The starting design is a 73-residue minibinder that lays a sheet of strands, flanked by loops, against a largely helical patch of phosphoglycolate phosphatase from Myxococcales.

Target sequence: MGAMRPTVLLFDIDGTLVTTGGAGRRSMELAFQQLHGRPDACDSFKMSGMTDRAIVRKGLHAIGAEDSEAAIDALIAAYVAHLTQEVHRVDEQNYRVFPGMREAVREARSRAGFAVGLGTGNVREGARVKLERVSIYDQFDFGGFGCDNEDRVELIRCGAKAGAARLGLPMEECRVVIIGDTPKDVHAARGIGAECIGVGTGSYTPEVLMEAGATVAFPDFTHRDALAVLLGGR

Starting binder sequence: MRRYEKVEIDDGFYALRDRETREWRAVLYYDESKGVYFWYSRREGDPNSRSPSPIEEITEEEAERRLRAVLSQ

Here is the predicted structure of the unmutated complex.
């Protein structure tokens, strides 16, 4: 039992906790096909690290369509409806929790002074759909979600405050750690003064994440130091 | 040769990094949707960035000034 600083952990989902075997991208393509006849709307940019609303807005812009809030809401609703089906169309070998993450979440949840939540660009229902498929959604008691703010810095701030409140503290008195796989995760961590543990399980190498300013980065959470760093043993 | 270089590591993300070690010194991020620049940098004496400064929203003019200051080193 260490004299450890109260800690809030916010895990990203795609490329960090899980791979969905392309279910997310396919569901975006299906939503744009359904509402605009343009399944190619998001082909000209990287989705990695973007919030769902930012993806939809950029896709609408790419096809020359109006990006009103109503248009965005409609695409998000269509996306979630398709996602609910698509996550069950991916074989188990292609839809999995990344190595080391189940243990990391379990160990962190077992520690006094830890609040374990999500920090994700997914809308809440999308996060639920993706994580229930692998039976880990109930491990996260709170989060910052894409439905509450298109800006990742602000949604992560909301998640950090929620975690700190569960510990009975303002977030400024907590060690806040973002666990993510993209430069946008690093940016969000810097935006709220948090640490960032980068993981190379998404589209970016640990080296690129360190160049973006991550506190540390690992190929994945089976690395012998990753759990210790997560739990504050550095 | 100058110590630092600017490299685009993602759309709108520019790392200012040590040419030899590739350790980050600063990041400039242009958020196209907001039309604003964000800057964060490694604190002097904090090699692991464990207690980093918060991101600053800065003007384009300030971004240019900071880029010149770092890249002249």
């Amino acid at each position: 039992m260490g004299a450890m600083r109260p800690t809030v952990l916010l895990f990203d989902i795609d490329g960090t906790l899980v791979t969905t075997g392309g279910a997310g991208r396919r569901s975006m393509e299906l939503a744009f096909q359904q509402l605009h006849g343009r399944p190619d709307a998001c082909d000209s940019f990287k989705m990695s690290g973007m919030t769902d609303r930012a993806i939809v807005r950029k896709g609408l812009h790419a096809i020359g369509a109006e990006d009103s809030e109503a248009a965005i809401d409609a695409l998000i609703a269509a996306y979630v409806a398709h996602l609910t089906q698509e996550v069950h169309r991916v074989d188990e070998q292609n839809y999995r929790v990344f190595p080391g993450m189940r243990e990391a979440v379990r160990e962190a949840r077992s520690r006094a002074g830890f609040a374990v939540g999500l920090g994700t660009g997914n809308v809440r229902e999308g996060a639920r759909v993706k994580l229930e498929r692998v039976s880990i959604y109930d491990q996260f008691d709170f989060g910052g979600f894409g439905c509450d703010n298109e800006d990742r810095v602000e949604l992560i701030r909301c998640g950090a405050k929620a975690g700190a409140a569960r510990l009975g503290l303002p977030m400024e008195e907590c060690r806040v750690v973002i666990i993510g796989d993209t430069p946008k995760d690093v940016h969000a961590a810097r935006g709220i003064g948090a640490e960032c543990i980068g993981v190379g399980t998404g589209s970016y190498t640990p080296e690129v994440l360190m160049e973006a300013g991550a506190t540390v980065a690992f190929p994945d959470f089976t690395h012998r130091d990753a759990l210790a760093v997560l739990l504050g043993g550095r | 040769m100058r110590r630092y270089e600017k490299v685009e590591i993602d759309d709108g993300f520019y790392a200012l990094r040590d040419r030899e070690t590739r350790e980050w010194r600063a990041v400039l991020y242009y958020d196209e949707s907001k039309g604003v620049y964000f800057w964060y940098s490694r604190r002097e004496g904090d090699p692991n960035s464990r207690s980093p400064s918060p991101i600053e929203e800065i003007t384009e003019e300030e971004a240019e000034r900071r880029l010149r200051a770092v890249l002249s080193q």

Aromatic side chains on the binder gather around the target helix bearing His187 and Arg190, while another part of the sheet meets the helix bearing Glu211 and Ala212. All structures and outcomes here are computed predictions, untested by experiment. Each design makes one substitution in the binder and is compared with the parent sequence, the best design up to that point.

## p.Arg50Tyr

Can you tell me whether p.Arg50Tyr affects binding? It seems to: predicted binding weakens greatly.

The binder's Arg50 sits in a loop and only grazes target Glu195, Thr215 and Arg234. Yet with a rigid, neutral tyrosine there, the binder cannot be placed reliably on the target. Such faint contacts do not explain so large a loss. Arg50 stays.

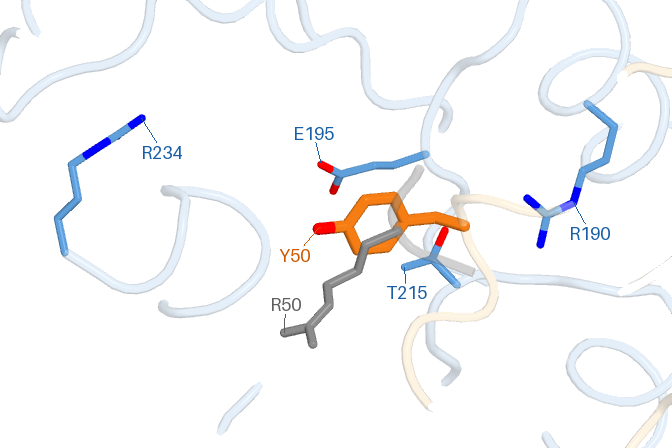
The p.Arg50Tyr site, with the old side chain gray, the new one orange, and target Arg190, Glu195, Thr215 and Arg234 blue. Only one of the repeated predictions is pictured each time, with dashes for its possible hydrogen bonds; the text follows the consensus of the predictions, so the two can differ.

## p.Ala15Arg

Does p.Ala15Arg strengthen the binder's hold? No, predicted binding gets much weaker.

Ala15, on the binder's second strand, rests against target Glu211. An arginine might seem a natural partner for that acid, but no dependable binding arrangement emerges. Probably the space suits a methyl group and cannot take a long side chain, so alanine remains.

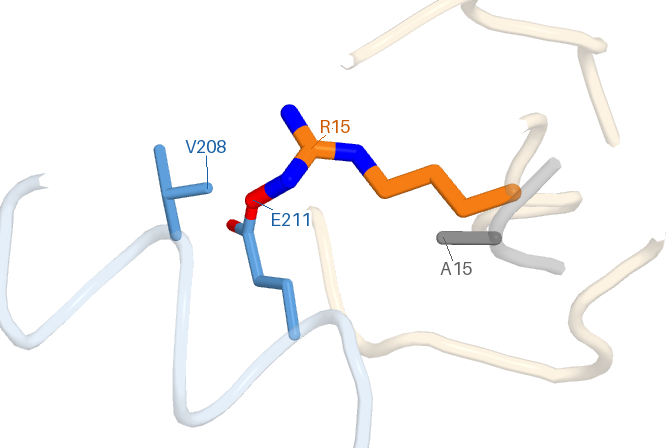
The p.Ala15Arg site beside target Val208 and Glu211.

## p.Phe13His

Would you class p.Phe13His as affinity-enhancing, affinity-reducing or neutral? Affinity-reducing, by prediction.

On the second strand, the binder's Phe13 lies against target Pro183, Lys184 and His187. Histidine keeps no consistent contact with the target. Its smaller, more polar ring apparently covers this surface less well, and the parent sequence stands.

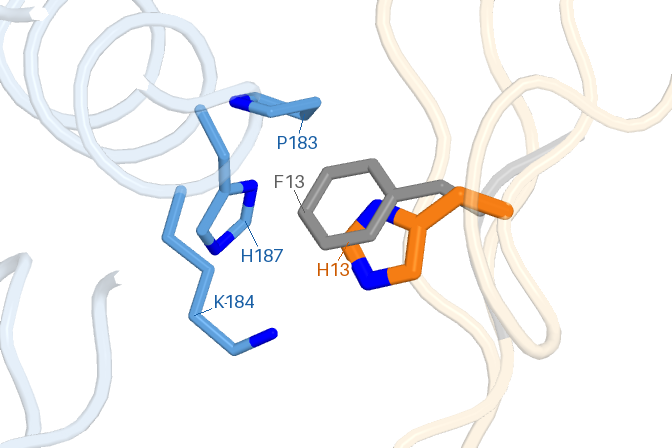
The p.Phe13His site with target Pro183, Lys184 and His187.

## p.Phe38Met

Does p.Phe38Met have any effect on binding? It seems to: modelled binding weakens.

Phe38 projects from the binder's fourth strand onto target His187, whereas methionine finds no lasting contact. Both are hydrophobic, which suggests that the flat, rigid shape of the ring matters here. Phe38 is kept.

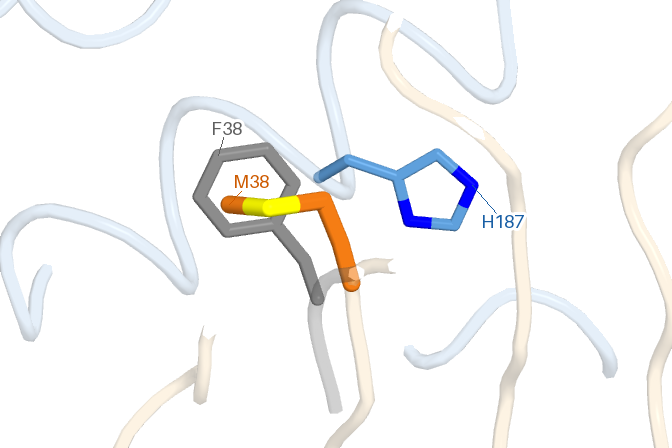
The p.Phe38Met site next to target His187.

## p.Ile9Leu

Does p.Ile9Leu tighten the binder's grip? No, computed binding gets weaker.

Ile9, on the binder's first strand, nestles against target Val208 and Ala212. Leucine keeps both and reaches Glu211 too. Nearby, binder Phe13 gains contact with target Ala212, while binder Asp10 loses its packing against target Pro183. Moving the side chain's branch point may unsettle its neighbours; added contacts need not mean a better fit. Isoleucine stays.

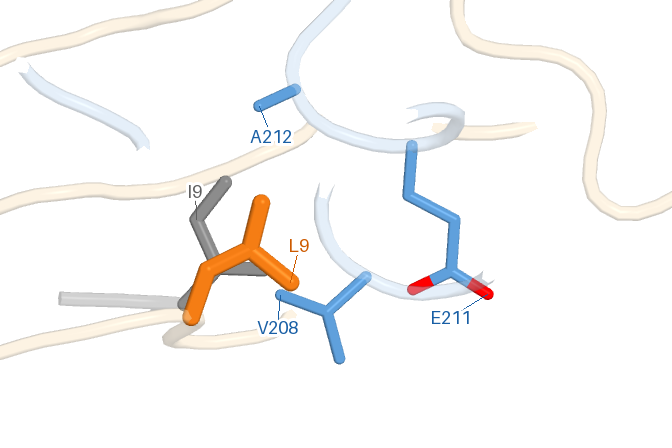
The p.Ile9Leu site with target Val208, Glu211 and Ala212.

## p.Arg22Glu

Is p.Arg22Glu affinity-enhancing, affinity-reducing or neutral? It is predicted to reduce affinity.

From a binder loop, Arg22 forms a salt bridge with target Glu211. Glutamate hardly meets that residue, and presumably replaces attraction with repulsion. Binder Arg50 settles against target Thr215, but the design still falls behind the parent sequence.

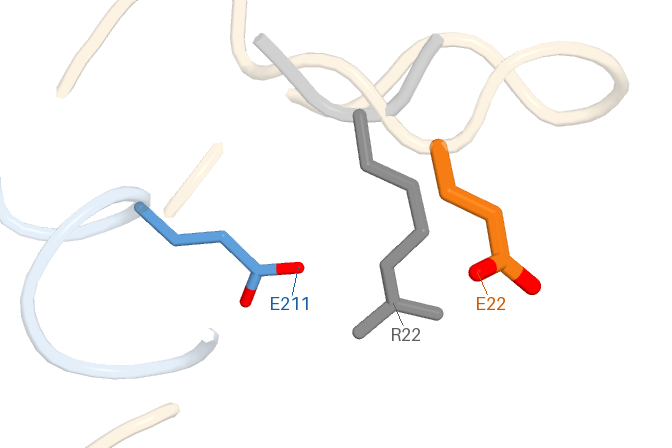
The p.Arg22Glu site near target Glu211.

## p.Ile55Val

Can you tell me whether p.Ile55Val changes binding? It seems to: predicted binding improves.

The binder's loop residue Ile55 leans on target His187 and Gly191. Valine, shorter by one carbon, keeps Gly191 and meets Arg190 in place of His187. The smaller branched side chain may let the loop sit more comfortably along the helix. This design becomes the parent sequence.

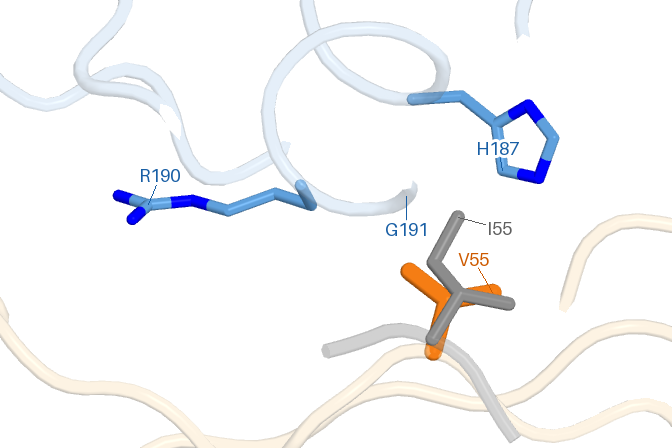
The p.Ile55Val site with target His187, Arg190 and Gly191.

## p.Trp24Tyr

Does p.Trp24Tyr strengthen the hold on the target? No, binding is predicted to get far weaker.

Trp24, in a binder loop, covers target Glu211 and Gly213. With tyrosine, the binder's position becomes uncertain. Glycine leaves the backbone exposed, and the broad indole probably covers it in a way that a single ring cannot. Tryptophan remains.

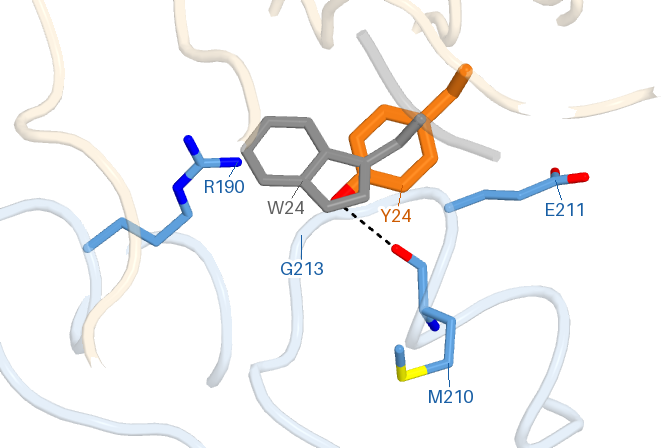
The p.Trp24Tyr site among target Arg190, Met210, Glu211 and Gly213.

## p.Tyr40His

How would you classify p.Tyr40His: enhancing, reducing or neutral? Strongly affinity-reducing, in the prediction.

In the parent sequence, Tyr40 on the fourth strand presses against target His187 and Arg190 and hydrogen-bonds to the backbone of Ala212. Histidine retains only Arg190. It seems too short to link the two target helices as tyrosine does, and it is not carried forward.

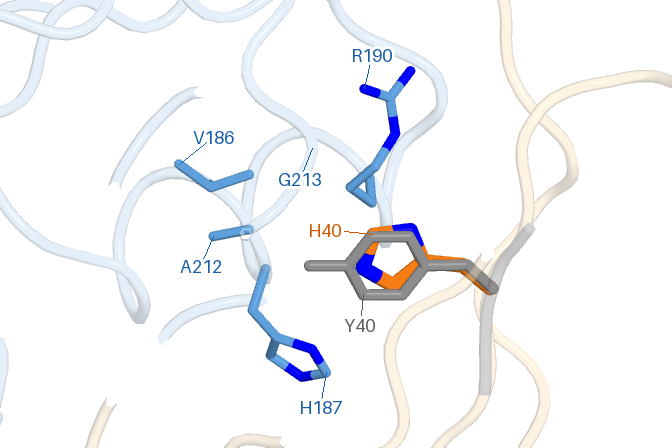
The p.Tyr40His site with target Val186, His187, Arg190, Ala212 and Gly213.

## p.Phe13Asp

Does p.Phe13Asp make a difference to binding? It seems to: computed binding weakens.

Aspartate trades the phenyl ring's packing against target Pro183, Lys184 and His187 for a hydrogen bond to His187. Binder Tyr40 also gains a hydrogen bond to that histidine, while binder Phe38 loses contact with it. The polar bonds apparently do not repay the lost packing, so Phe13 stays.

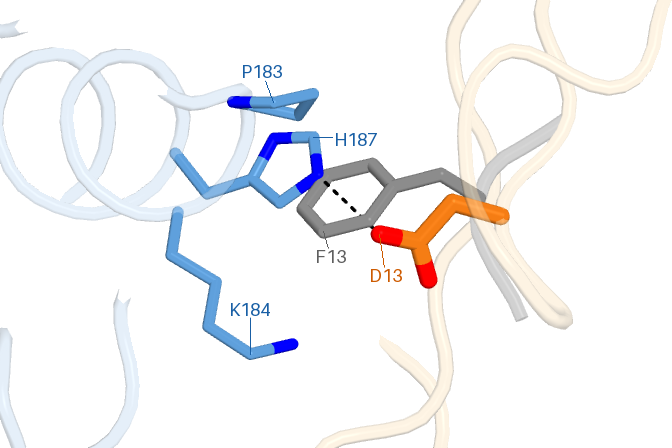
The p.Phe13Asp site facing target Pro183, Lys184 and His187.

## p.Ser49Asn

Does p.Ser49Asn help the binder hold on? Yes, it strengthens predicted binding.

Ser49, in a binder loop, hydrogen-bonds through its backbone to target Arg190. Asparagine preserves this, adds a hydrogen bond to the backbone of target Ala214, and rests against Thr215. Its longer amide side chain likely reaches a target loop that serine cannot. Asn49 joins Val55 in the parent sequence.

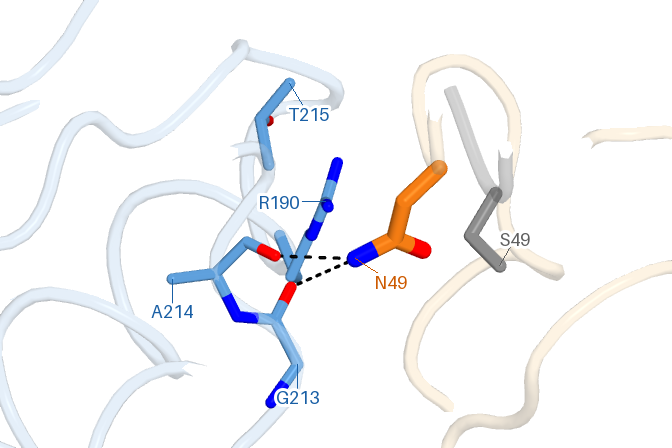
The p.Ser49Asn site with target Arg190, Gly213, Ala214 and Thr215.

## p.Asn49Pro

Does p.Asn49Pro count as affinity-enhancing, affinity-reducing or neutral? Affinity-reducing, as modelled.

Proline gives up the hydrogen bonds to target Arg190 and Ala214 and the contact with Thr215, merely brushing Arg190. Other binder residues adjust: Trp24 meets target Arg190, the Ser51 backbone hydrogen-bonds to it, and Pro52 leaves it, while binder Arg50 takes up target Thr215. Proline lacks the side-chain amide and restricts the backbone, which may reshape the loop. Asn49 is retained.

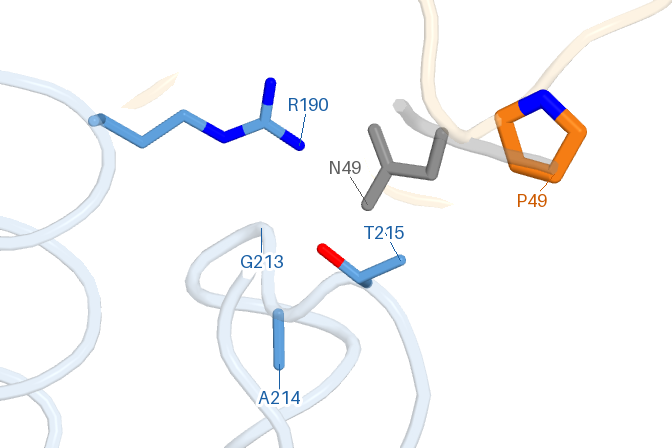
The p.Asn49Pro site beside target Arg190, Gly213, Ala214 and Thr215.

## p.Tyr40Met

Can you tell me whether p.Tyr40Met alters binding? It seems to: predicted binding weakens sharply.

Methionine has neither the ring that binder Tyr40 sets against target His187 and Arg190 nor a hydroxyl for the Ala212 backbone, and no convincing complex emerges. Together with the histidine result, this suggests that tyrosine's shape and reach matter. Tyr40 stays.

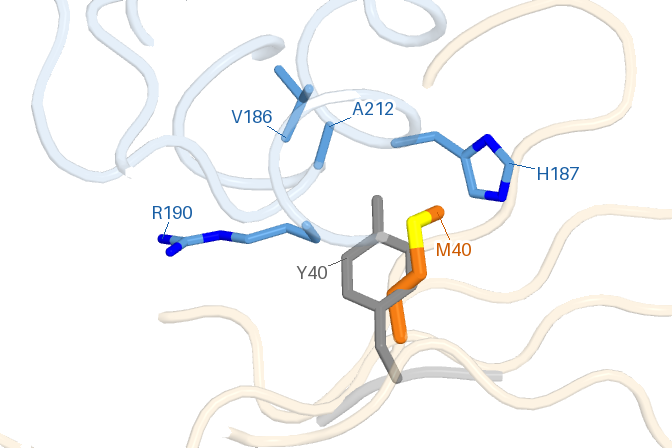
The p.Tyr40Met variant laid onto the earlier design's pose, with target Val186, His187, Arg190 and Ala212.

## p.Ile9Val

Does p.Ile9Val give a firmer hold? No, modelled binding gets weaker.

Valine still touches target Val208 but loses Ala212, and the salt bridge from binder Arg22 to target Glu211 disappears. Binder Asn49 gains a hydrogen bond to target Arg190, and binder Arg50 meets target Glu195, without making up the difference. Since leucine also falls short, both the length and branching of isoleucine seem to count. Ile9 is kept.

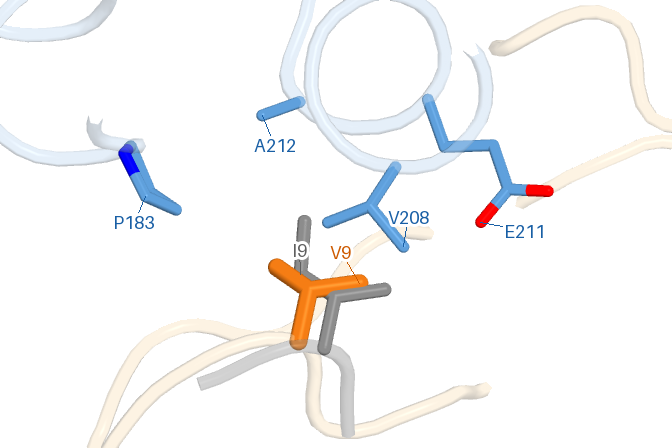
The p.Ile9Val site with target Pro183, Val208, Glu211 and Ala212.

## p.Tyr29Leu

Where does p.Tyr29Leu belong: enhancing, reducing or neutral? It is predicted to reduce affinity greatly.

Tyr29, on the binder's third strand, is among the aromatic residues surrounding target His187. With leucine, the binder has no reliable placement. A branched aliphatic side chain probably cannot replace the ring's reach and flat face. The parent sequence is unchanged.

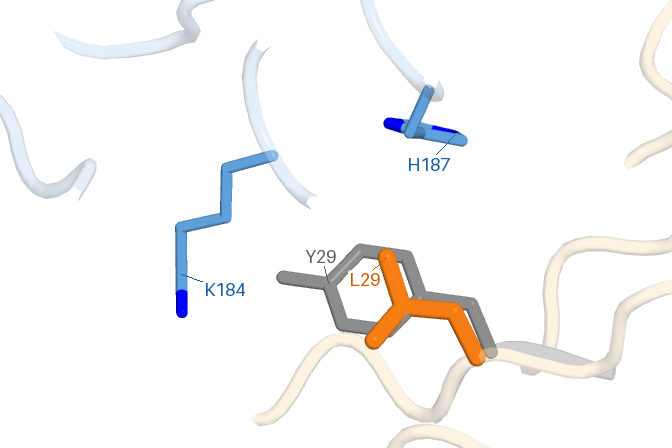
The p.Tyr29Leu variant laid onto the earlier design's pose, with target Lys184 and His187.

## p.Asp11Glu

Does p.Asp11Glu affect how the binder binds? It doesn't appear to: predicted binding stays about the same.

The binder's loop residue Asp11 only skims target Lys46, whereas the longer glutamate forms a salt bridge with target Lys58. Binder Ile9 also gains contact with target Glu211, but binder Asp10 loses its salt bridge to target Lys184. The gains and the loss may cancel, and Asp11 remains.

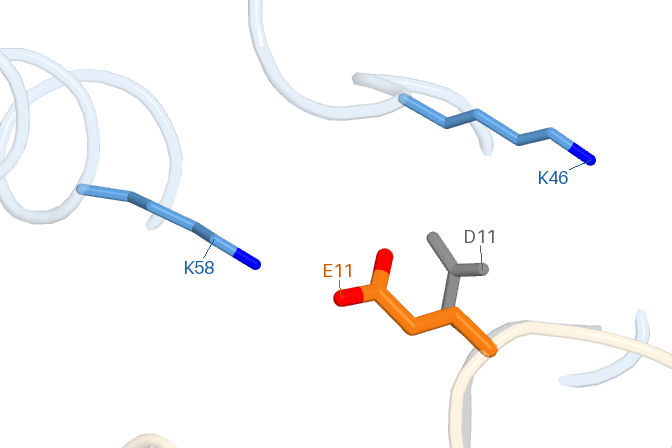
The p.Asp11Glu site near target Lys46 and Lys58.

## p.Phe13Leu

Does p.Phe13Leu strengthen the binder's grip? No, computed binding gets much weaker.

Leucine keeps the contact with target Pro183 but loses Lys184 and His187; elsewhere, binder Asn49 gains a hydrogen bond to target Arg190. Hydrophobicity alone seems insufficient at position 13, so phenylalanine stays. The contacts do not explain why leucine costs more than histidine or aspartate do against their own parent sequences.

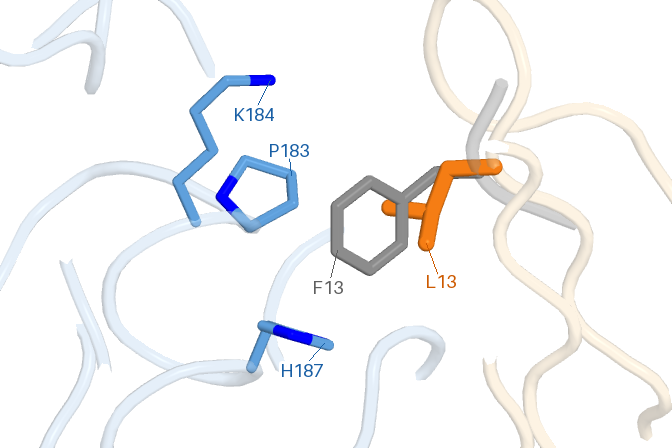
The p.Phe13Leu site with target Pro183, Lys184 and His187.

## What this target wants

The best design overall carries p.Ile55Val and p.Ser49Asn. It is predicted to bind far better than the starting design, and its interface is modelled with confidence.

Final binder sequence: MRRYEKVEIDDGFYALRDRETREWRAVLYYDESKGVYFWYSRREGDPNNRSPSPVEEITEEEAERRLRAVLSQ

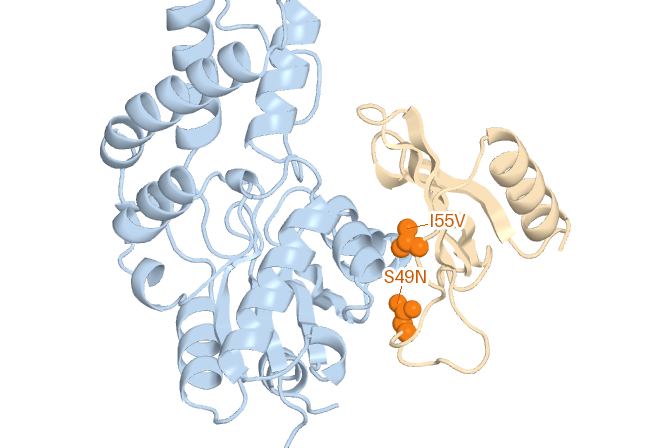
The whole final complex, with the target pale blue, the binder pale orange, and the side chains from p.Ser49Asn and p.Ile55Val as orange spheres.

The predictions favor aromatic rings around target His187, supplied by binder Phe13, Tyr29, Phe38 and Tyr40, with Tyr40 also reaching the backbone of target Ala212. Along the target stretch from Val208 to Gly213, they favor a binder with isoleucine at position 9, a small alanine at 15, a broad tryptophan at 24, and a positive arginine at 22 facing target Glu211.

The predicted gains come from modest changes in the binder's loop positions: a compact valine at 55 and a hydrogen-bonding asparagine at 49. The predictions argue against replacing the interface rings, crowding position 15, reversing the charge at 22, or putting proline at 49 or tyrosine at 50. They also give little reason to accept a new contact that costs an established one.